Interviewer: The target is a DUF4258 domain-containing protein from Dactylosporangium.

Target sequence: MVCYLPAVFPDPDPPVKPADCAALAERLVTLPFPPAATAADDWIIGRATSGPDRHFAPIAASEVLEDAPAERWTKAQDRLERRLLEVVQSLTAAWGPSQIHSFAPDFDRIIAGQAVRPVVEDITLFAYGHHANVWHRSGRTVCVVLGQLDKHYPIVLMIAVTAEPLGDGFADFRSRDDRTE

Starting minibinder: MTELMQMYLNKMDYDAFMVKFFEFRLEKAKNDPDGTEEEIEYLEEEIEWHKKQYEYIKREYEEEKAANQ

Co-folded model of the target and the binder:
């Protein structure tokens, strides 16, 4: 039976300033992965989750905007995209420039009903732009990801650390004209 | 091409892909014997929402592009 009552979520984790994100990311790079997930799917509401192949650490979140006018949703998204740029700049100062990873091949696999690693699927279905800024640190992959699972959840900016590389994804922004078809 | 213009292109790309993803899920839900009317309505609303967001961001991109000529 489908419940129509409004969703009530725990508060998101406190925001992390962009200037503190390099230290947070270094900690997550060294933090052991637990053998089982610490909290199922709490990252989609802005709360940290770790598991055998990932640390997902939300650093900012919007309120839930499902019933909001489109202008308020766009304003919240723009605010978090500005924060994304500040975080990327902070990590770039610490680690050098990121690579841009594309989840488009994984998205195509998902649409075709094909298997995708769970951590890659989670990020692919969450991330705005089907791309992420990515660094490779100490055998782990660090992503800065802005996304939202669907309109019923907050917009979340997170640092995601994965145990394995994301795969052979490719981003080429020079092909932008193909997007409008 | 400014960083803001690139962000708008990334938002448009995201919304376009999410339309494709929710259309895929909608087709599966319509063919699922356990599918519910509530799930179908949810998916149709998500598709419409992402289409509207795409058009909002496209307008913002074109305005920013014109301001940088």

All structures and outcomes here are computed, not measured.

Round one gives the binder isoleucine in place of Leu9, leucine in place of Glu38 and methionine in place of Glu45. None has dependable contacts, since the starting design's placement is uncertain. Favourable or unfavourable?

Designer: Unfavourable for predicted binding. The placement stays uncertain, so contacts cannot explain it. The starting design remains the incumbent, our best so far.

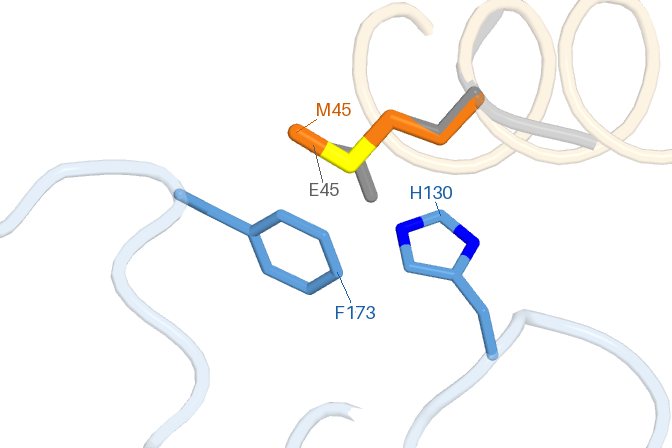
Methionine in place of Glu45 near target His130 and Phe173, with the old binder overlaid on the new pose (old side chain gray, new orange, target blue). Dashes in these pictures mark polar contacts in a single prediction; a bond that most other predictions lack is treated as absent in the text.

Interviewer: Next is asparagine in place of Phe17, on the binder's first helix, also without dependable contacts. Which way does binding move?

Designer: Sharply upward, in the prediction. Asn17 rests against target Phe107 and Tyr128 and hydrogen-bonds to the Tyr128 backbone. That bond, impossible for a phenyl ring, probably anchors the helix. This becomes the incumbent.

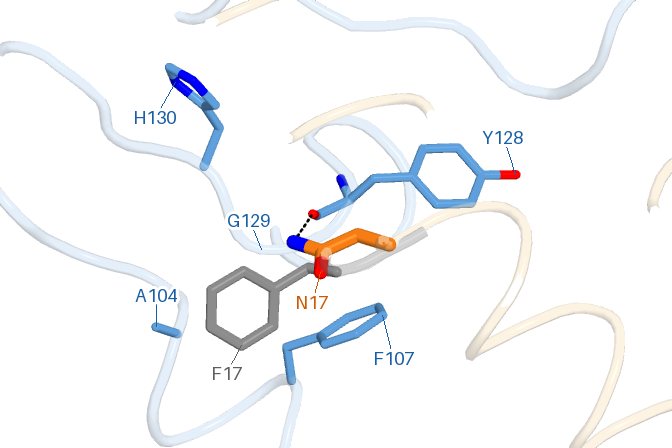
Asparagine in place of Phe17, with target Phe107, Tyr128 and His130.

Interviewer: Does methionine in place of Glu60 help or hurt? That second-helix glutamate makes no lasting target contact.

Designer: It hurts predicted binding badly, and the pose becomes unreliable. Contacts don't explain why.

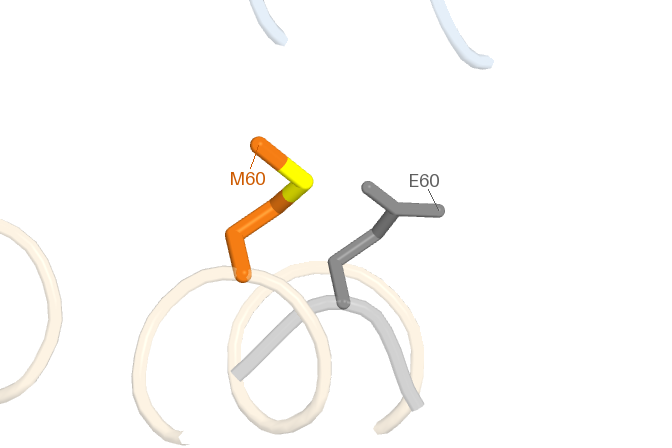
Methionine in place of Glu60, with no target residue close enough to draw.

Interviewer: Take lysine in place of Met7, which lies against target Asp78. Worth synthesizing for tighter binding?

Designer: No, it is predicted to bind worse. Lys7 forms a salt bridge with Asp78, but binder Phe21 loses contact with target Tyr128, which may outweigh the gain.

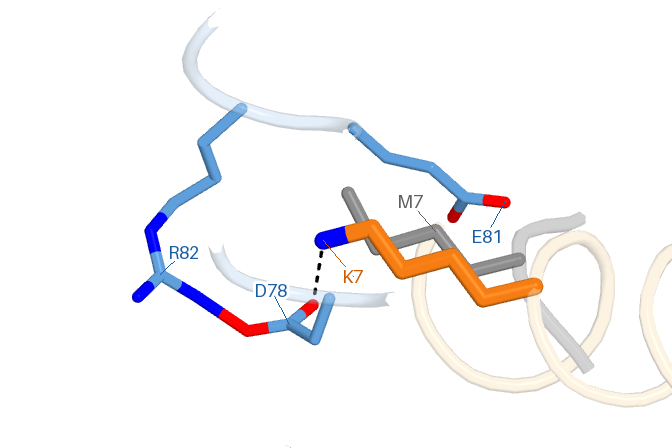
Lysine in place of Met7, with target Asp78, Glu81 and Arg82.

Interviewer: Binder Glu46 touches target Lys151, hydrogen-bonds to its backbone and to His152, and sits near the like-charged Asp150. What follows from glutamine in place of Glu46?

Designer: Predicted binding weakens. Gln46 still touches Lys151 but loses both hydrogen bonds, apparently costing more than removing the repulsion saves. The incumbent stands.

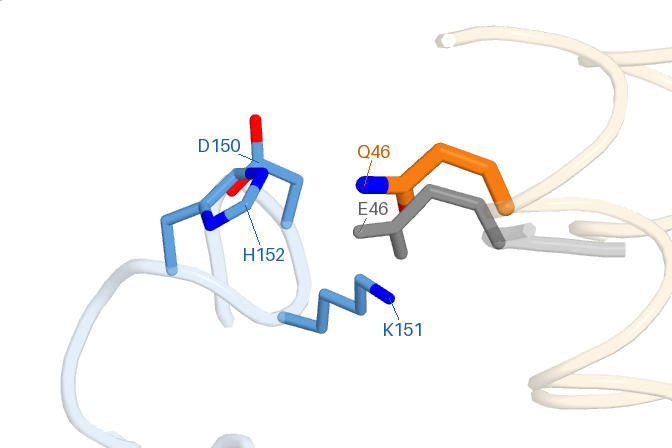
Glutamine in place of Glu46, with target Asp150, Lys151 and His152.

Interviewer: Now combine lysine in place of Met7, glycine in place of Tyr14 and methionine in place of Glu60. Met7 touches target Asp78, Tyr14 touches Tyr128 and His130, and Glu60 has no steady partner. Stronger, weaker or unchanged?

Designer: Much weaker, as modelled, with no trustworthy placement. Lys7 and Met60 each hurt alone, so glycine's share is unknown.

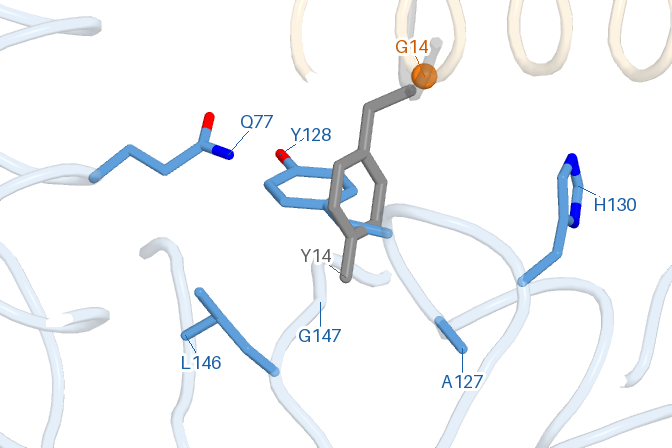
Glycine in place of Tyr14, with target Gln77, Tyr128 and His130.

Interviewer: Consider leucine in place of Phe21, valine in place of Glu45 and phenylalanine in place of Trp49. Phe21 meets target Phe107, Leu125 and Tyr128, Glu45 salt-bridges to Lys151, and Trp49 touches Trp73 and Lys151. Is that favourable?

Designer: Strongly unfavourable, by prediction, leaving the pose unresolved. Shrinking two aromatics and removing a salt bridge could each contribute.

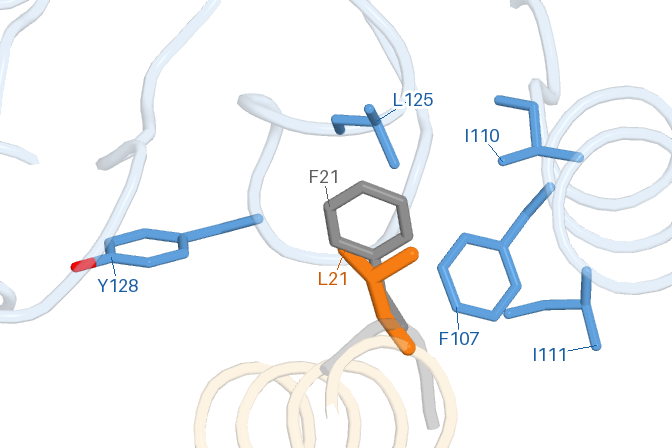
Leucine in place of Phe21, with target Phe107, Ile110, Ile111, Leu125 and Tyr128.

Interviewer: What about phenylalanine in place of Asn17, lysine in place of Glu46 and methionine in place of Gln53? Asn17 bonds to target Tyr128, Glu46 to Lys151 and His152, and Gln53 touches Trp73. Up or down?

Designer: Far down, with no dependable predicted pose. Undoing Asn17 is a plausible cause, though it isn't isolated here.

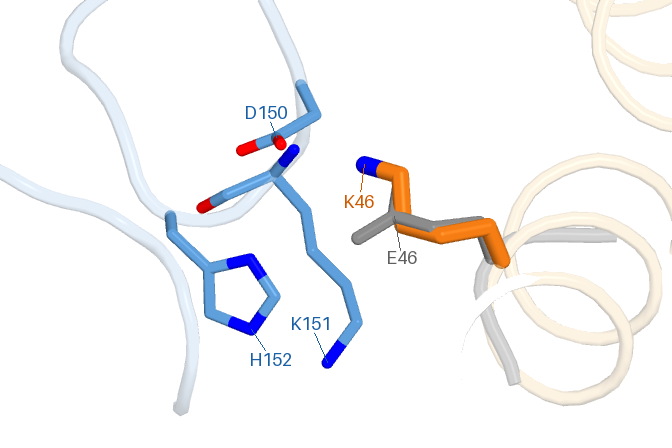
Lysine in place of Glu46, overlaid on the earlier pose, with target Asp150, Lys151 and His152.

Interviewer: Suppose phenylalanine in place of Asn17 and lysine in place of Glu46, altering those same bonding residues, accompany glutamate in place of Asp13, which grazes target His130. Help or hurt?

Designer: They hurt greatly in the prediction, and the placement is again uncertain. The shared pair is suspect, but Glu13 cannot be judged separately.

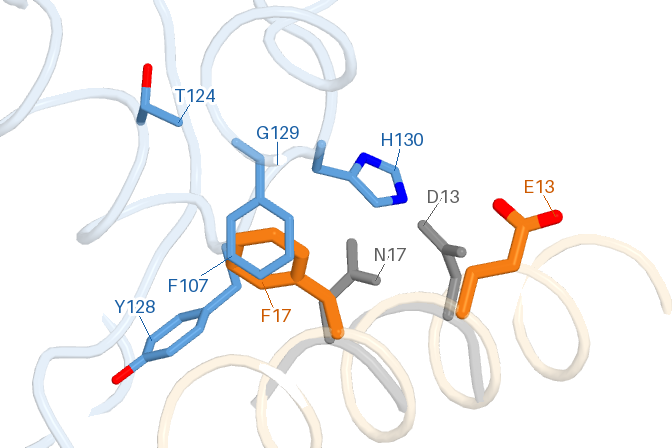
Phenylalanine in place of Asn17 and glutamate in place of Asp13, overlaid on the earlier pose, with target Phe107, Tyr128 and His130.

Interviewer: On the second helix, take threonine in place of Tyr42, aspartate in place of Glu46 and arginine in place of Tyr56. Tyr42 bonds to target Asp150 and touches His152, Glu46 holds the same loop, and Tyr56 covers Ala70 and Glu71. Worth making?

Designer: No, expect much worse binding. No clear pose emerges, perhaps because shorter side chains cannot reach that loop while another aromatic contact also goes.

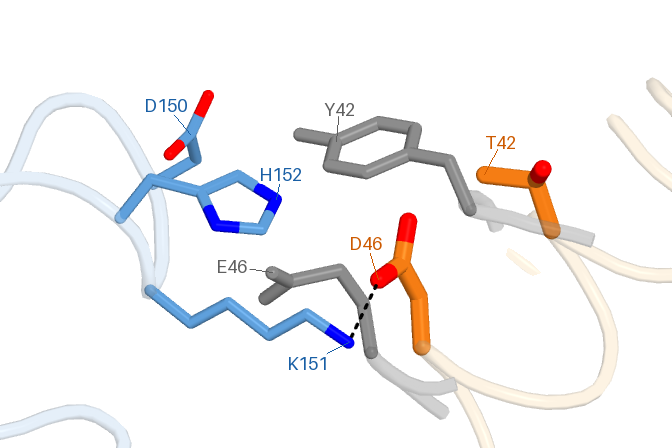
Aspartate in place of Glu46 and threonine in place of Tyr42, with target Asp150, Lys151 and His152.

Interviewer: Next come arginine in place of Lys11, aspartate in place of Glu46 and glutamate in place of Gln53. Lys11 touches target Trp73 and Gln77, Glu46 bonds to Lys151 and His152, and Gln53 touches Trp73. The consequence?

Designer: Predicted binding becomes far weaker. Arg11 adds a hydrogen bond to Gln77. Asp46 salt-bridges to Lys151 but loses both earlier hydrogen bonds and remains near Asp150. Glu53 leaves Trp73, only brushing Ala70, and binder Phe21 loses Tyr128. The losses seem to dominate.

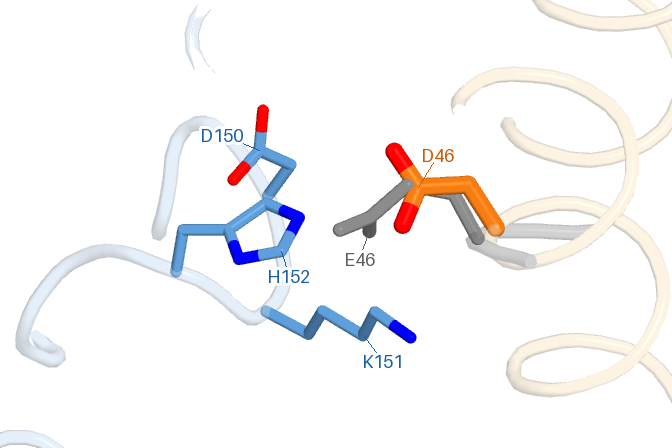
Aspartate in place of Glu46, with target Asp150, Lys151 and His152.

Interviewer: Which bin for leucine in place of Met7, the residue against target Asp78: stronger, weaker or no change?

Designer: A much weaker predicted binder, without a settled pose. Branched leucine may fit there less well than flexible methionine or lysine.

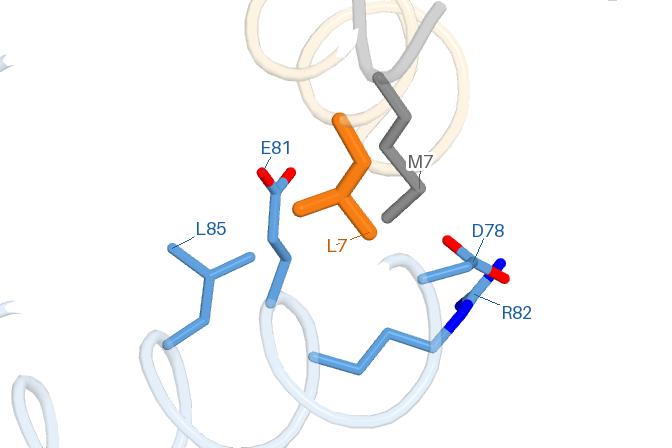
Leucine in place of Met7, with target Asp78, Glu81, Arg82 and Leu85.

Interviewer: Take glutamate in place of Asn10, asparagine in place of Tyr14 and arginine in place of Phe24. Asn10 skims target Gln77, Glu81 and His130, Tyr14 touches Tyr128 and His130, and Phe24 meets Ile111 and Gly113. Favourable or not?

Designer: Very unfavourable in the model, and the placement becomes doubtful. An acid near Glu81 or a charge against greasy Ile111 might be responsible. The Asn17 design remains the incumbent.

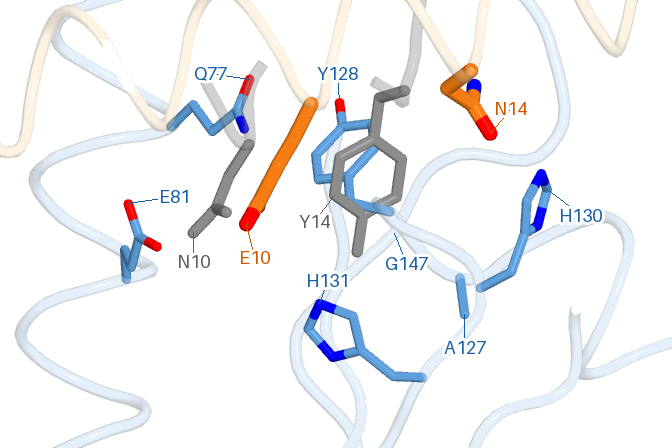
Asparagine in place of Tyr14 and glutamate in place of Asn10, with target Gln77, Glu81, Tyr128 and His130.

Interviewer: Now lysine in place of Met7, asparagine in place of Lys11 and phenylalanine in place of Asp15. Met7 touches target Asp78, Lys11 touches Trp73 and Gln77, and Asp15 has no regular partner. Which direction?

Designer: Strongly upward, as predicted, and all three carry forward. Lys7 salt-bridges to Asp78, while Asn11, Phe15 and binder Tyr14 gather on Trp73. Binder Phe22 reaches Asp150, Trp49 trades Trp73 for a bond to the Glu66 backbone, and Lys20 leaves Phe107. Covering Trp73 plausibly helps, but no single edit earns the credit.

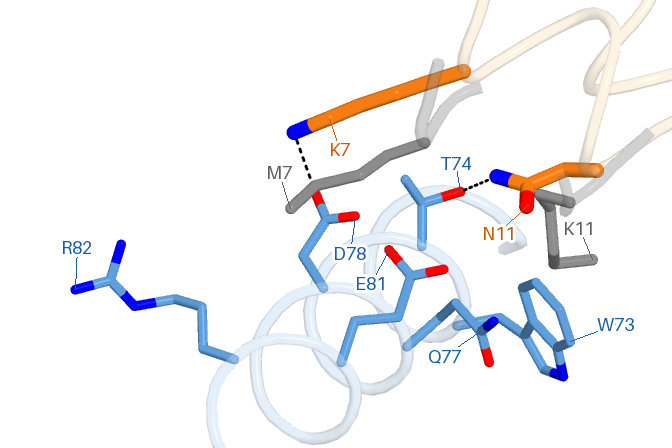
Asparagine in place of Lys11 and lysine in place of Met7, with target Trp73, Gln77, Asp78 and Glu81.

Interviewer: Do glycine in place of Tyr14, tyrosine in place of Phe21 and glutamine in place of Glu46 help or hurt? Tyr14 now touches target Trp73 and Tyr128 and bonds to Gln148. Phe21 meets Phe107, Leu125 and Tyr128. Glu46 touches Asp150 and bonds to the Lys151 backbone.

Designer: They help predicted binding, and all are kept. Gly14 only brushes Tyr128 and His130, perhaps making room, as binder Phe15 reaches Tyr128, Trp49 regains Trp73 and Asn10 bonds to His130. Tyr21 exchanges Tyr128 for Ile110 and Ile111, though binder Phe24 loses Ile110 and Phe22 loses Asp150. Unlike in round five, Gln46 keeps the backbone bond while shedding the repulsion. Individual contributions remain unresolved.

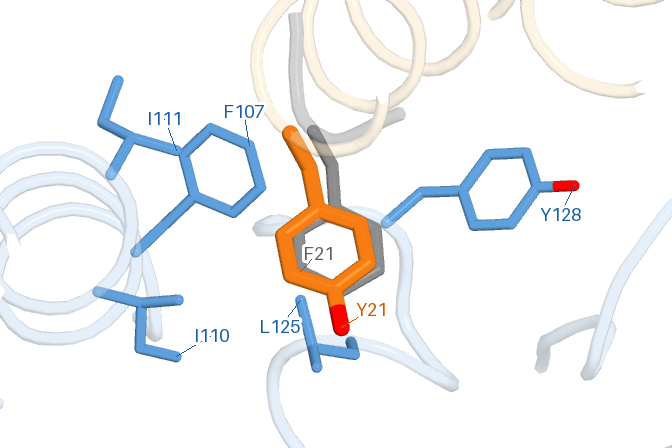
Tyrosine in place of Phe21, with target Phe107, Ile110, Ile111, Leu125 and Tyr128.

Interviewer: Which design comes out best overall?

Designer: That one, carrying Lys7, Asn11, Gly14, Phe15, Asn17, Tyr21 and Gln46. Its interface is confidently modelled, and its predicted binding far exceeds the start's.

Final sequence: MTELMQKYLNNMDGFANMVKYFEFRLEKAKNDPDGTEEEIEYLEEQIEWHKKQYEYIKREYEEEKAANQ

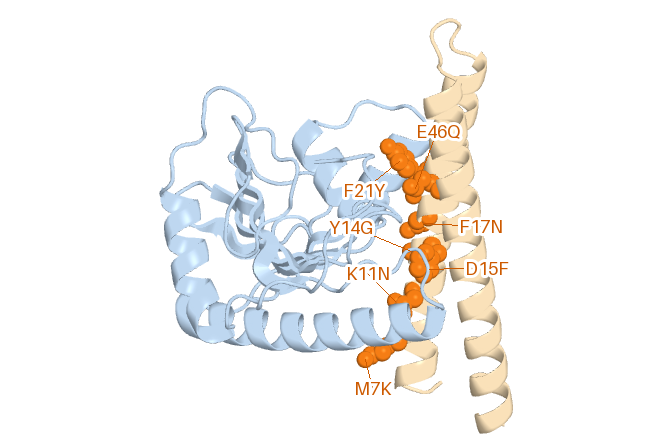
The final complex, target pale blue and binder pale orange, with side chains changed from the start as orange spheres.

Interviewer: What does this target want from a binder?

Designer: The predictions favor asparagine at binder position 17, bonding to the target's Tyr128 backbone, the only gain traced to one edit. They favor aromatics at 21 and 24 on the hydrophobic patch around Ile111, and at 15 and 49 against Trp73. Tyr42 and a hydrogen-bonding side chain at 46 hold the target's Asp150 to His152 loop.

Lys7, pairing with target Asp78 and Glu81, is favored only alongside other edits, as are Gly14 and Gln46. The predictions argue against phenylalanine at 17, leucine at 7 and methionine at 60 and, less certainly, against aspartate or lysine at 46 and replacing the rings at 21, 24, 42 and 49 with smaller or charged side chains.